The starting design was a helical minibinder of 94 residues, set against a WYL domain-containing protein from Acinetobacter.

Target sequence: MNLRIGLVRKKKEIVLSVQHQAAEHFEQRQLFSEQKIMKKNDDGSLIISSRIAHQDQIKSLIRFWIPHVKVISPIELQQSVESDLKSYLEI

Starting binder sequence: SNEEREELFFGLMGLAAEVFLQLRANVDASIEDVLNSPEIRSHLEQLESSGKLDKIIEELRKAAKEYQEKLRNGEATMKESLDIMFKFVDSVMQ

The two are predicted to dock like this:
Amino acid sequence: MNLRIGLVRKKKEIVLSVQHQAAEHFEQRQLFSEQKIMKKNDDGSLIISSRIAHQDQIKSLIRFWIPHVKVISPIELQQSVESDLKSYLEI
Amino acid sequence: SNEEREELFFGLMGLAAEVFLQLRANVDASIEDVLNSPEIRSHLEQLESSGKLDKIIEELRKAAKEYQEKLRNGEATMKESLDIMFKFVDSVMQ
Repeated sequence: MNLRIGLVRKKKEIVLSVQHQAAEHFEQRQLFSEQKIMKKNDDGSLIISSRIAHQDQIKSLIRFWIPHVKVISPIELQQSVESDLKSYLEI
Repeated sequence: SNEEREELFFGLMGLAAEVFLQLRANVDASIEDVLNSPEIRSHLEQLESSGKLDKIIEELRKAAKEYQEKLRNGEATMKESLDIMFKFVDSVMQ
């Protein structure tokens, strides 16, 4: 039991796009772990990075923000999110 | 430690997000059924080492009921959803 607390400590970087409709929320608060705003585009959208240890926690947060947030990298994470959406749509 | 607090903070954010997603998918879902779903149980297992599971579940139930009400009333804006989410996190971490 006590040995499981440290099993998922290796962090990975993800990169997200944030549509302008949600951008202010990301600018006002840290919504993702170790969030950095990498770029603010002319249309008001953001490119942000986050470092994560727990993929299922981050997928829940990404899905919560759909359609305003998409995963730019790693592509496998975006594909996983898209798979969840396809299951909902019965495709 | 600060790392443990940050890990708890964002784990609670993910947990609340999953509850809210299930309520968006079925606003009339029983809160207890949502809290017992496999997805929520998985999130809770990751938070077990915090020593705060009883408090987490207590506060999560409150947040879920509040969010469900906002959804039913058409009031679950991004701002309202985040406010409920951060209130939940703050209540657990005090």

The structures described here were predicted, and every verdict on binding was computed from them rather than measured.

Binder helix 1 lay across the target, with F10 against the loop from Q30 to S33 and M13, A17, F20 and L21 over a hydrophobic patch formed by target L61 and F64. From helix 3, H43 and Q46 hydrogen-bonded near target Q57. Helix 5 brought M78 and L82 to target H25 and W65, M85 to F64, and F86 to R29 and L31.

The first variant combined E18D and F86A. E18 had hydrogen-bonded to target S60 and formed a salt bridge with R63, while F86 had rested on target R29 and L31. Per the model, binding moved downward. D18 kept both polar interactions, but A86 lost steady contact, making the missing ring the likelier cause.

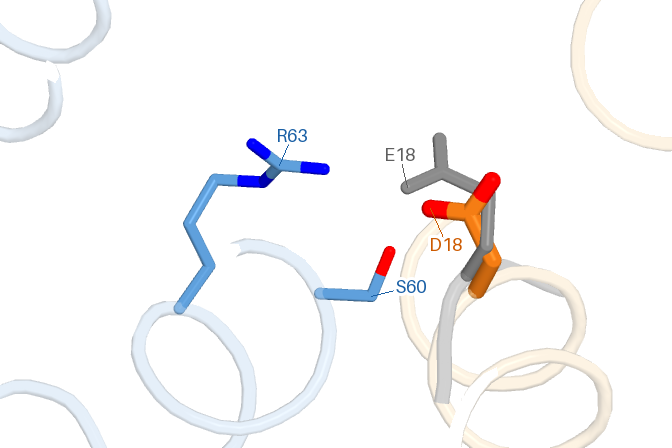
E18D near target S60 and R63, with the old side chain gray, the new one orange and target residues blue. Throughout, dashed lines are the polar contacts of just the one model drawn; only those that persist from model to model count as bonds in the text.

M85Y replaced a methionine that lay against target F64. The prediction suggested much poorer binding. Tyrosine still met F64, so the contacts did not explain the drop, though a rigid, bulky ring may have fitted badly where a flexible chain had been.

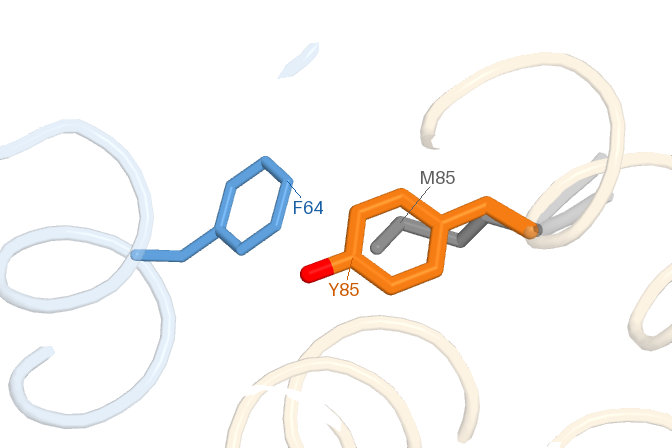
M85Y beside target F64.

G14A added a methyl group where glycine had only grazed target Q57, S60 and L61. Carrying it, the binder was predicted to bind better, and this became the working design. A14 settled against Q57 and L61, although neighbouring binder residues lost some contacts. The methyl probably filled a small gap, and alanine also favors a helix more than glycine does.

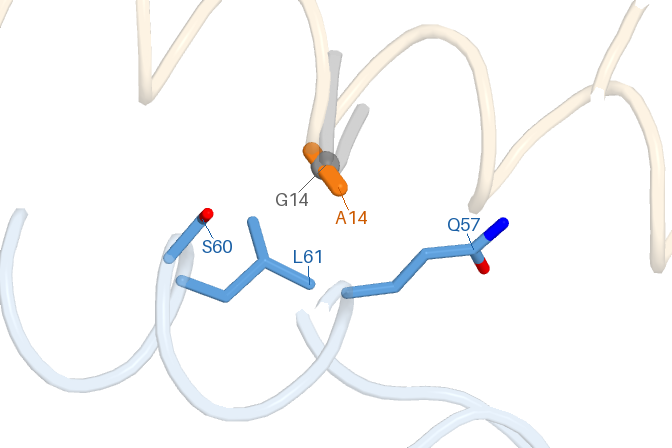
G14A with target Q57, S60 and L61.

S42R lengthened a helix 3 residue that had scarcely reached target D56. In the modelled complex, this variant bound as favorably as the working design, which was retained. R42 formed a salt bridge with D56, but binder Q46 lost its hydrogen bond to that residue, so one interaction may simply have replaced another.

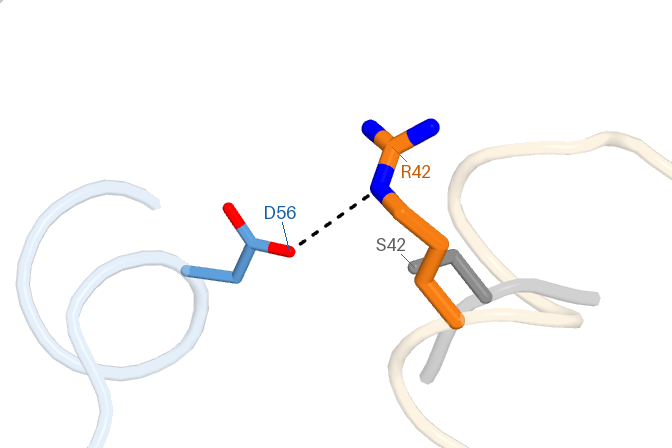
S42R near target D56.

Q46L removed the amide that hydrogen-bonded to target D56 and Q57. In summary, it was a predicted neutral change, and was not kept. Leucine leaned on target H54 and Q57, suggesting that nonpolar contact could stand in for those bonds.

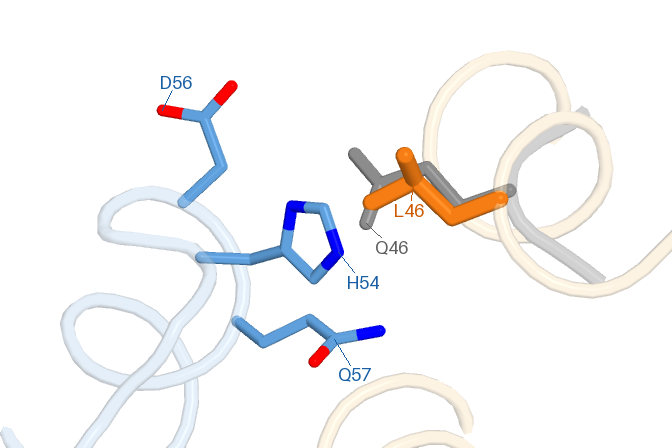
Q46L with target H54, D56 and Q57.

The next variant paired F10A with R24A. F10 had covered target Q30, L31, F32 and S33, and R24 had lain against target F64 and hydrogen-bonded to its backbone. Computed binding moved upward, and both mutations entered the working design. A10 made only faint contact and A24 none that lasted, but binder E6 now engaged target Q30 and E34, and binder F9 met Q30. Removing bulk may have let helix 1 settle against the loop, although neither mutation could be credited alone.

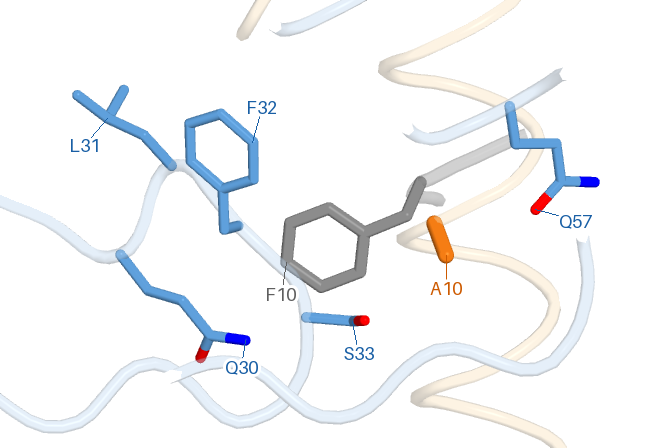
F10A with target Q30, L31, F32, S33 and Q57.

M85L put a branched side chain in place of the methionine touching target F64. The model suggested unchanged binding, and methionine stayed. Leucine hardly reached F64, so that contact seemed dispensable, and the earlier tyrosine had more likely suffered from its bulk or polarity.

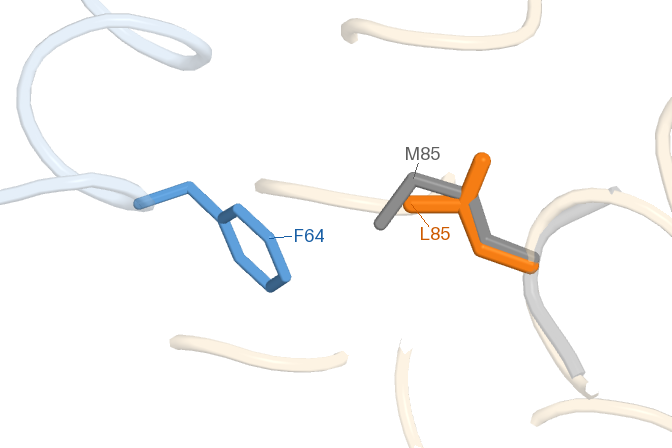
M85L beside target F64.

Q46R changed the glutamine that touched target H54 and hydrogen-bonded to D56 and Q57. With it, the binder was expected to bind like the working design, so it was set aside. Arginine gained a salt bridge with D56 and a hydrogen bond to H54. The cost of taking charged groups out of water may have cancelled the benefit.

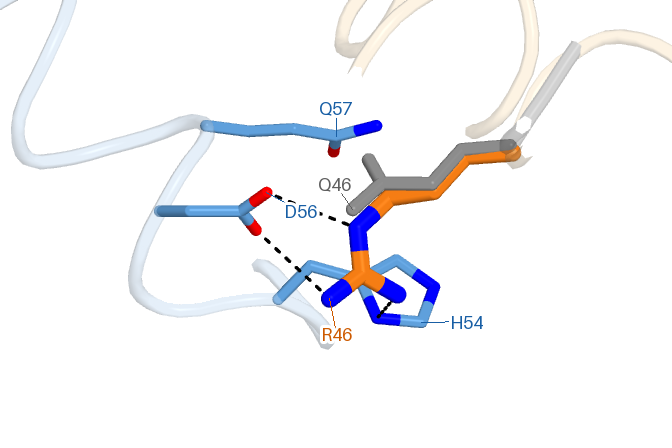
Q46R with target H54, D56 and Q57.

Q46M altered the same glutamine, together with M78L at a methionine nestled among target H25, F64 and W65. In the predicted complex, the variant bound as favorably as the working design and was not adopted. M46 lay against target H54 and Q57, and L78 kept its aromatic neighbours. Both sites apparently accepted a medium-sized hydrophobic chain.

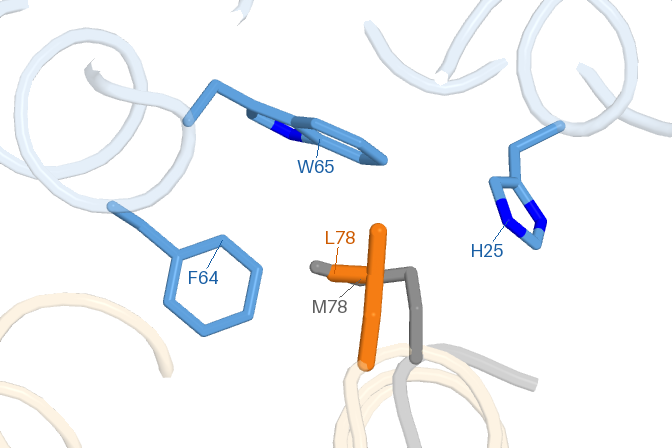
M78L among target H25, F64 and W65.

S42T and L82Y came next. S42 had only brushed target D56, whereas L82 had sat among target H25, L31 and W65. The prediction was a large setback. T42 remained peripheral, while Y82 kept the leucine's partners and hydrogen-bonded to the backbone of target H25 and R29. Binder M78 shifted away from target F64, so the larger ring may have displaced helix 5, though its effect was not isolated.

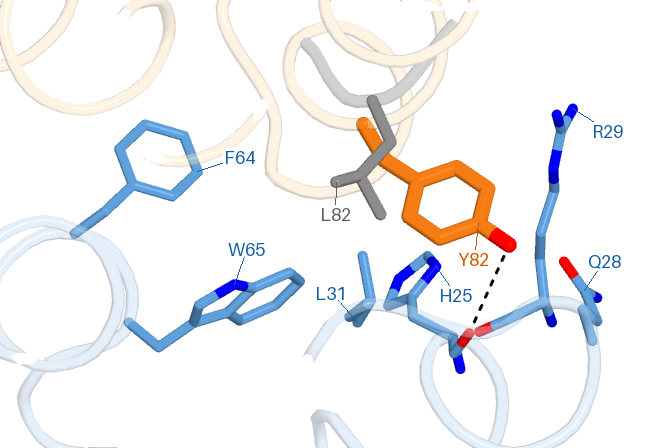
L82Y with target H25, R29, L31 and W65.

E6L replaced the glutamate that hydrogen-bonded to target Q30 and the backbone of E34. Per the model, binding moved sharply downward. Leucine still touched E34 but could form neither bond, which probably cost helix 1 an anchor on the loop.

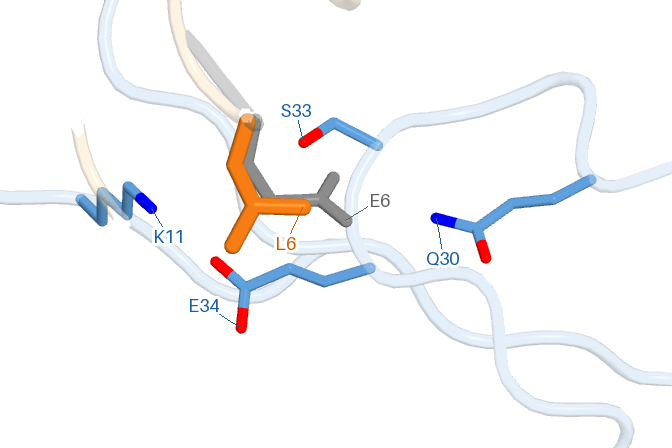
E6L near target Q30, S33 and E34.

F9D was combined with F86Y. F9 had rested on target Q30, L31 and S33, and F86 on target R29 and L31. The calculation suggested poorer binding. Y86 kept its partners, while D9 exchanged the ring's contacts for a salt bridge with R29, and binder E6 lost its bond to the target E34 backbone. A weakened hold on the loop was a plausible cause, though the added hydroxyl at position 86 could have contributed.

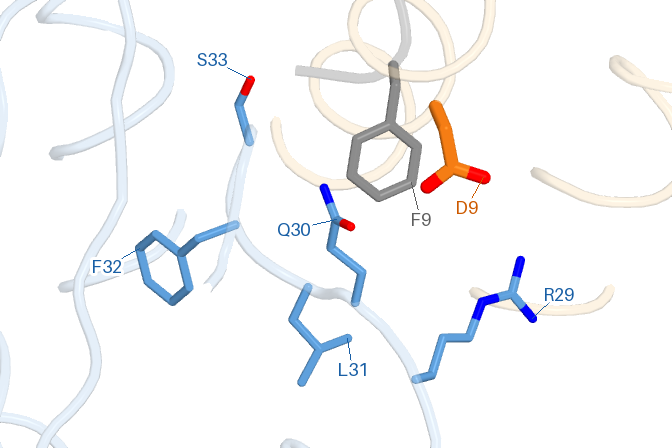
F9D with target R29, Q30, L31 and S33.

E3D and F20Y changed a glutamate at the fringe of target K11 and a phenylalanine lying on target F64. Carrying both, the binder was predicted to bind like the working design, and neither was kept. D3 formed a salt bridge with K11, perhaps too exposed to matter, and Y20 preserved the aromatic contact.

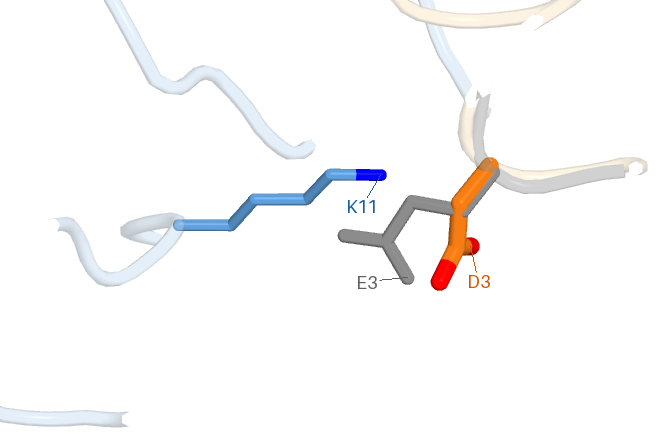
E3D near target K11.

F86I exchanged the ring against target R29 and L31 for a smaller hydrophobic group. In the modelled complex, binding was as favorable as before, and phenylalanine stayed. Isoleucine still reached R29, so an aromatic ring did not appear essential there.

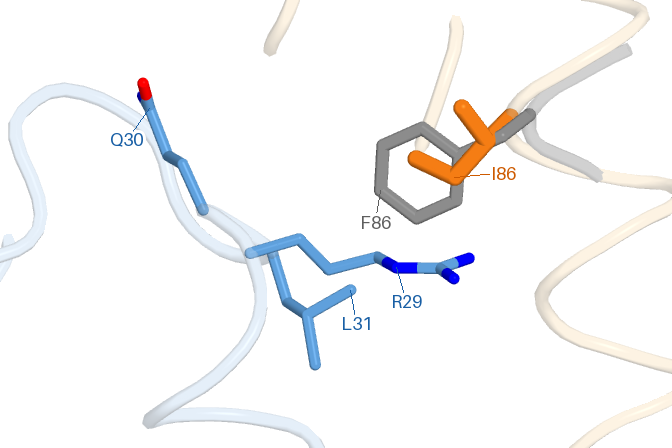
F86I with target R29, Q30 and L31.

A10G removed a methyl group that only skimmed target S33 and Q57. The computed outcome was neutral, and alanine was retained. Glycine was similarly remote from both residues, suggesting that the methyl contributed little.

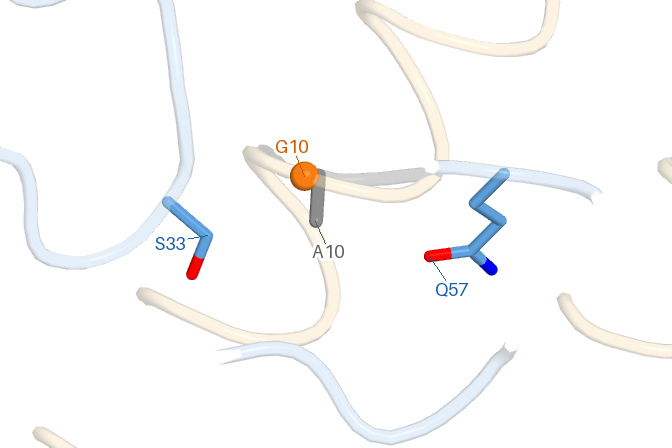
A10G near target S33 and Q57.

A10V enlarged that same alanine, accompanied by E3D at the edge of target K11. Predicted binding fell steeply. D3 made no lasting contact, V10 pressed on target S33, and binder F9 and M13 both lost target L31. Since E3D had been tolerated in another pairing, the branched valine was the likelier cause, perhaps wedging helix 1 off the loop.

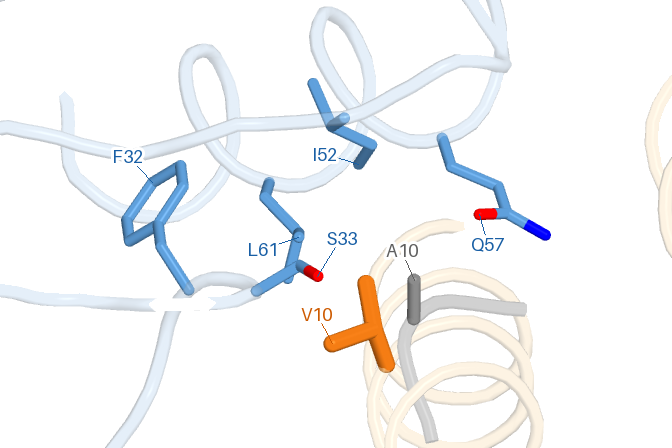
A10V with target F32, S33, Q57 and L61.

G11A and M13A were made together. G11 had been in slight contact with target Q57, and M13 had spanned target L31 and L61. The model suggested much poorer binding. A11 remained marginal, while A13 lost L31 and scarcely reached L61. The missing hydrophobic bridge offered the simplest explanation, although the two mutations were not separated.

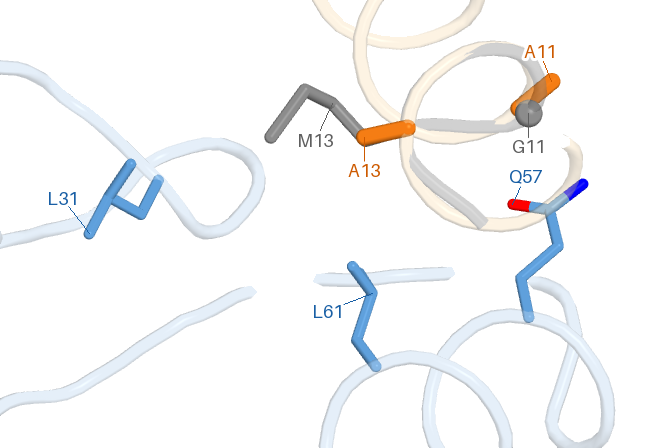
M13A and G11A with target L31, Q57 and L61.

E18D was then made alone, shortening the glutamate bound to target S60 and R63. This binder was expected to bind like the working design, which again stood. Aspartate preserved the hydrogen bond and the salt bridge, strengthening the inference that F86A had caused the first variant's decline.

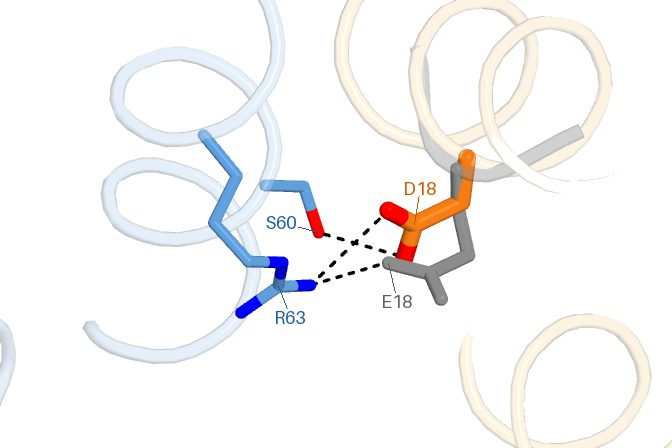
E18D with target S60 and R63.

A14Y and A17L enlarged two alanines, the first facing target Q57 and the second target L61 and F64. In the computed complex, the variant bound far less favorably. The model could not place the binder reliably, so no new contacts could be assigned. One or both side chains were probably too large for this closely fitted face.

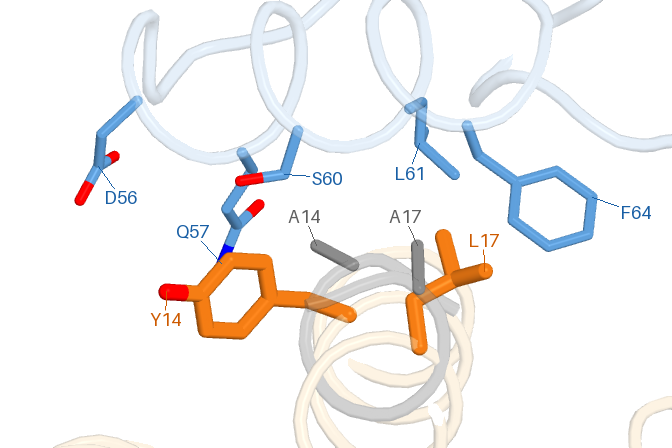
A17L and A14Y with target Q57, S60, L61 and F64.

The best design overall carried F10A, G14A and R24A. It was predicted to bind far better than the starting design, with a confidently modelled interface.

Final binder sequence: SNEEREELFAGLMALAAEVFLQLAANVDASIEDVLNSPEIRSHLEQLESSGKLDKIIEELRKAAKEYQEKLRNGEATMKESLDIMFKFVDSVMQ

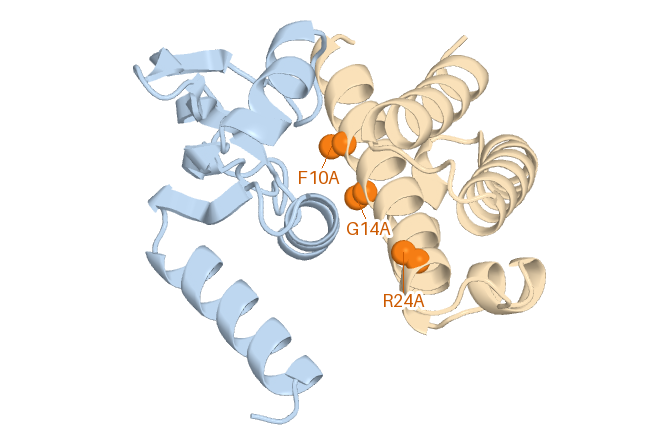
The final complex, with the target pale blue, the binder pale orange and side chains that differ from the start shown as orange spheres.

For this target, the predictions favored a helix lying close against Q57, L61 and F64, with small residues at binder positions 10, 14 and 17 and hydrophobic ones at 13, 20 and 21. The target loop from Q30 to E34 was best served by a hydrogen-bonding glutamate at binder position 6 and probably a phenylalanine at 9. Either acidic residue at 18 suited target S60 and R63. On helix 5, medium-sized hydrophobic chains at 78, 82 and 85 suited the target's aromatic H25, F64 and W65, while 86 appeared to need more than alanine to reach target R29.

The models argued against tyrosine at binder position 85 and, less directly, against tyrosine at 82, valine at 10, alanine at 13 and enlarging 14 and 17 together. Position 46 accepted varied side chains, and added salt bridges from positions 3, 42 or 46 brought no predicted gain.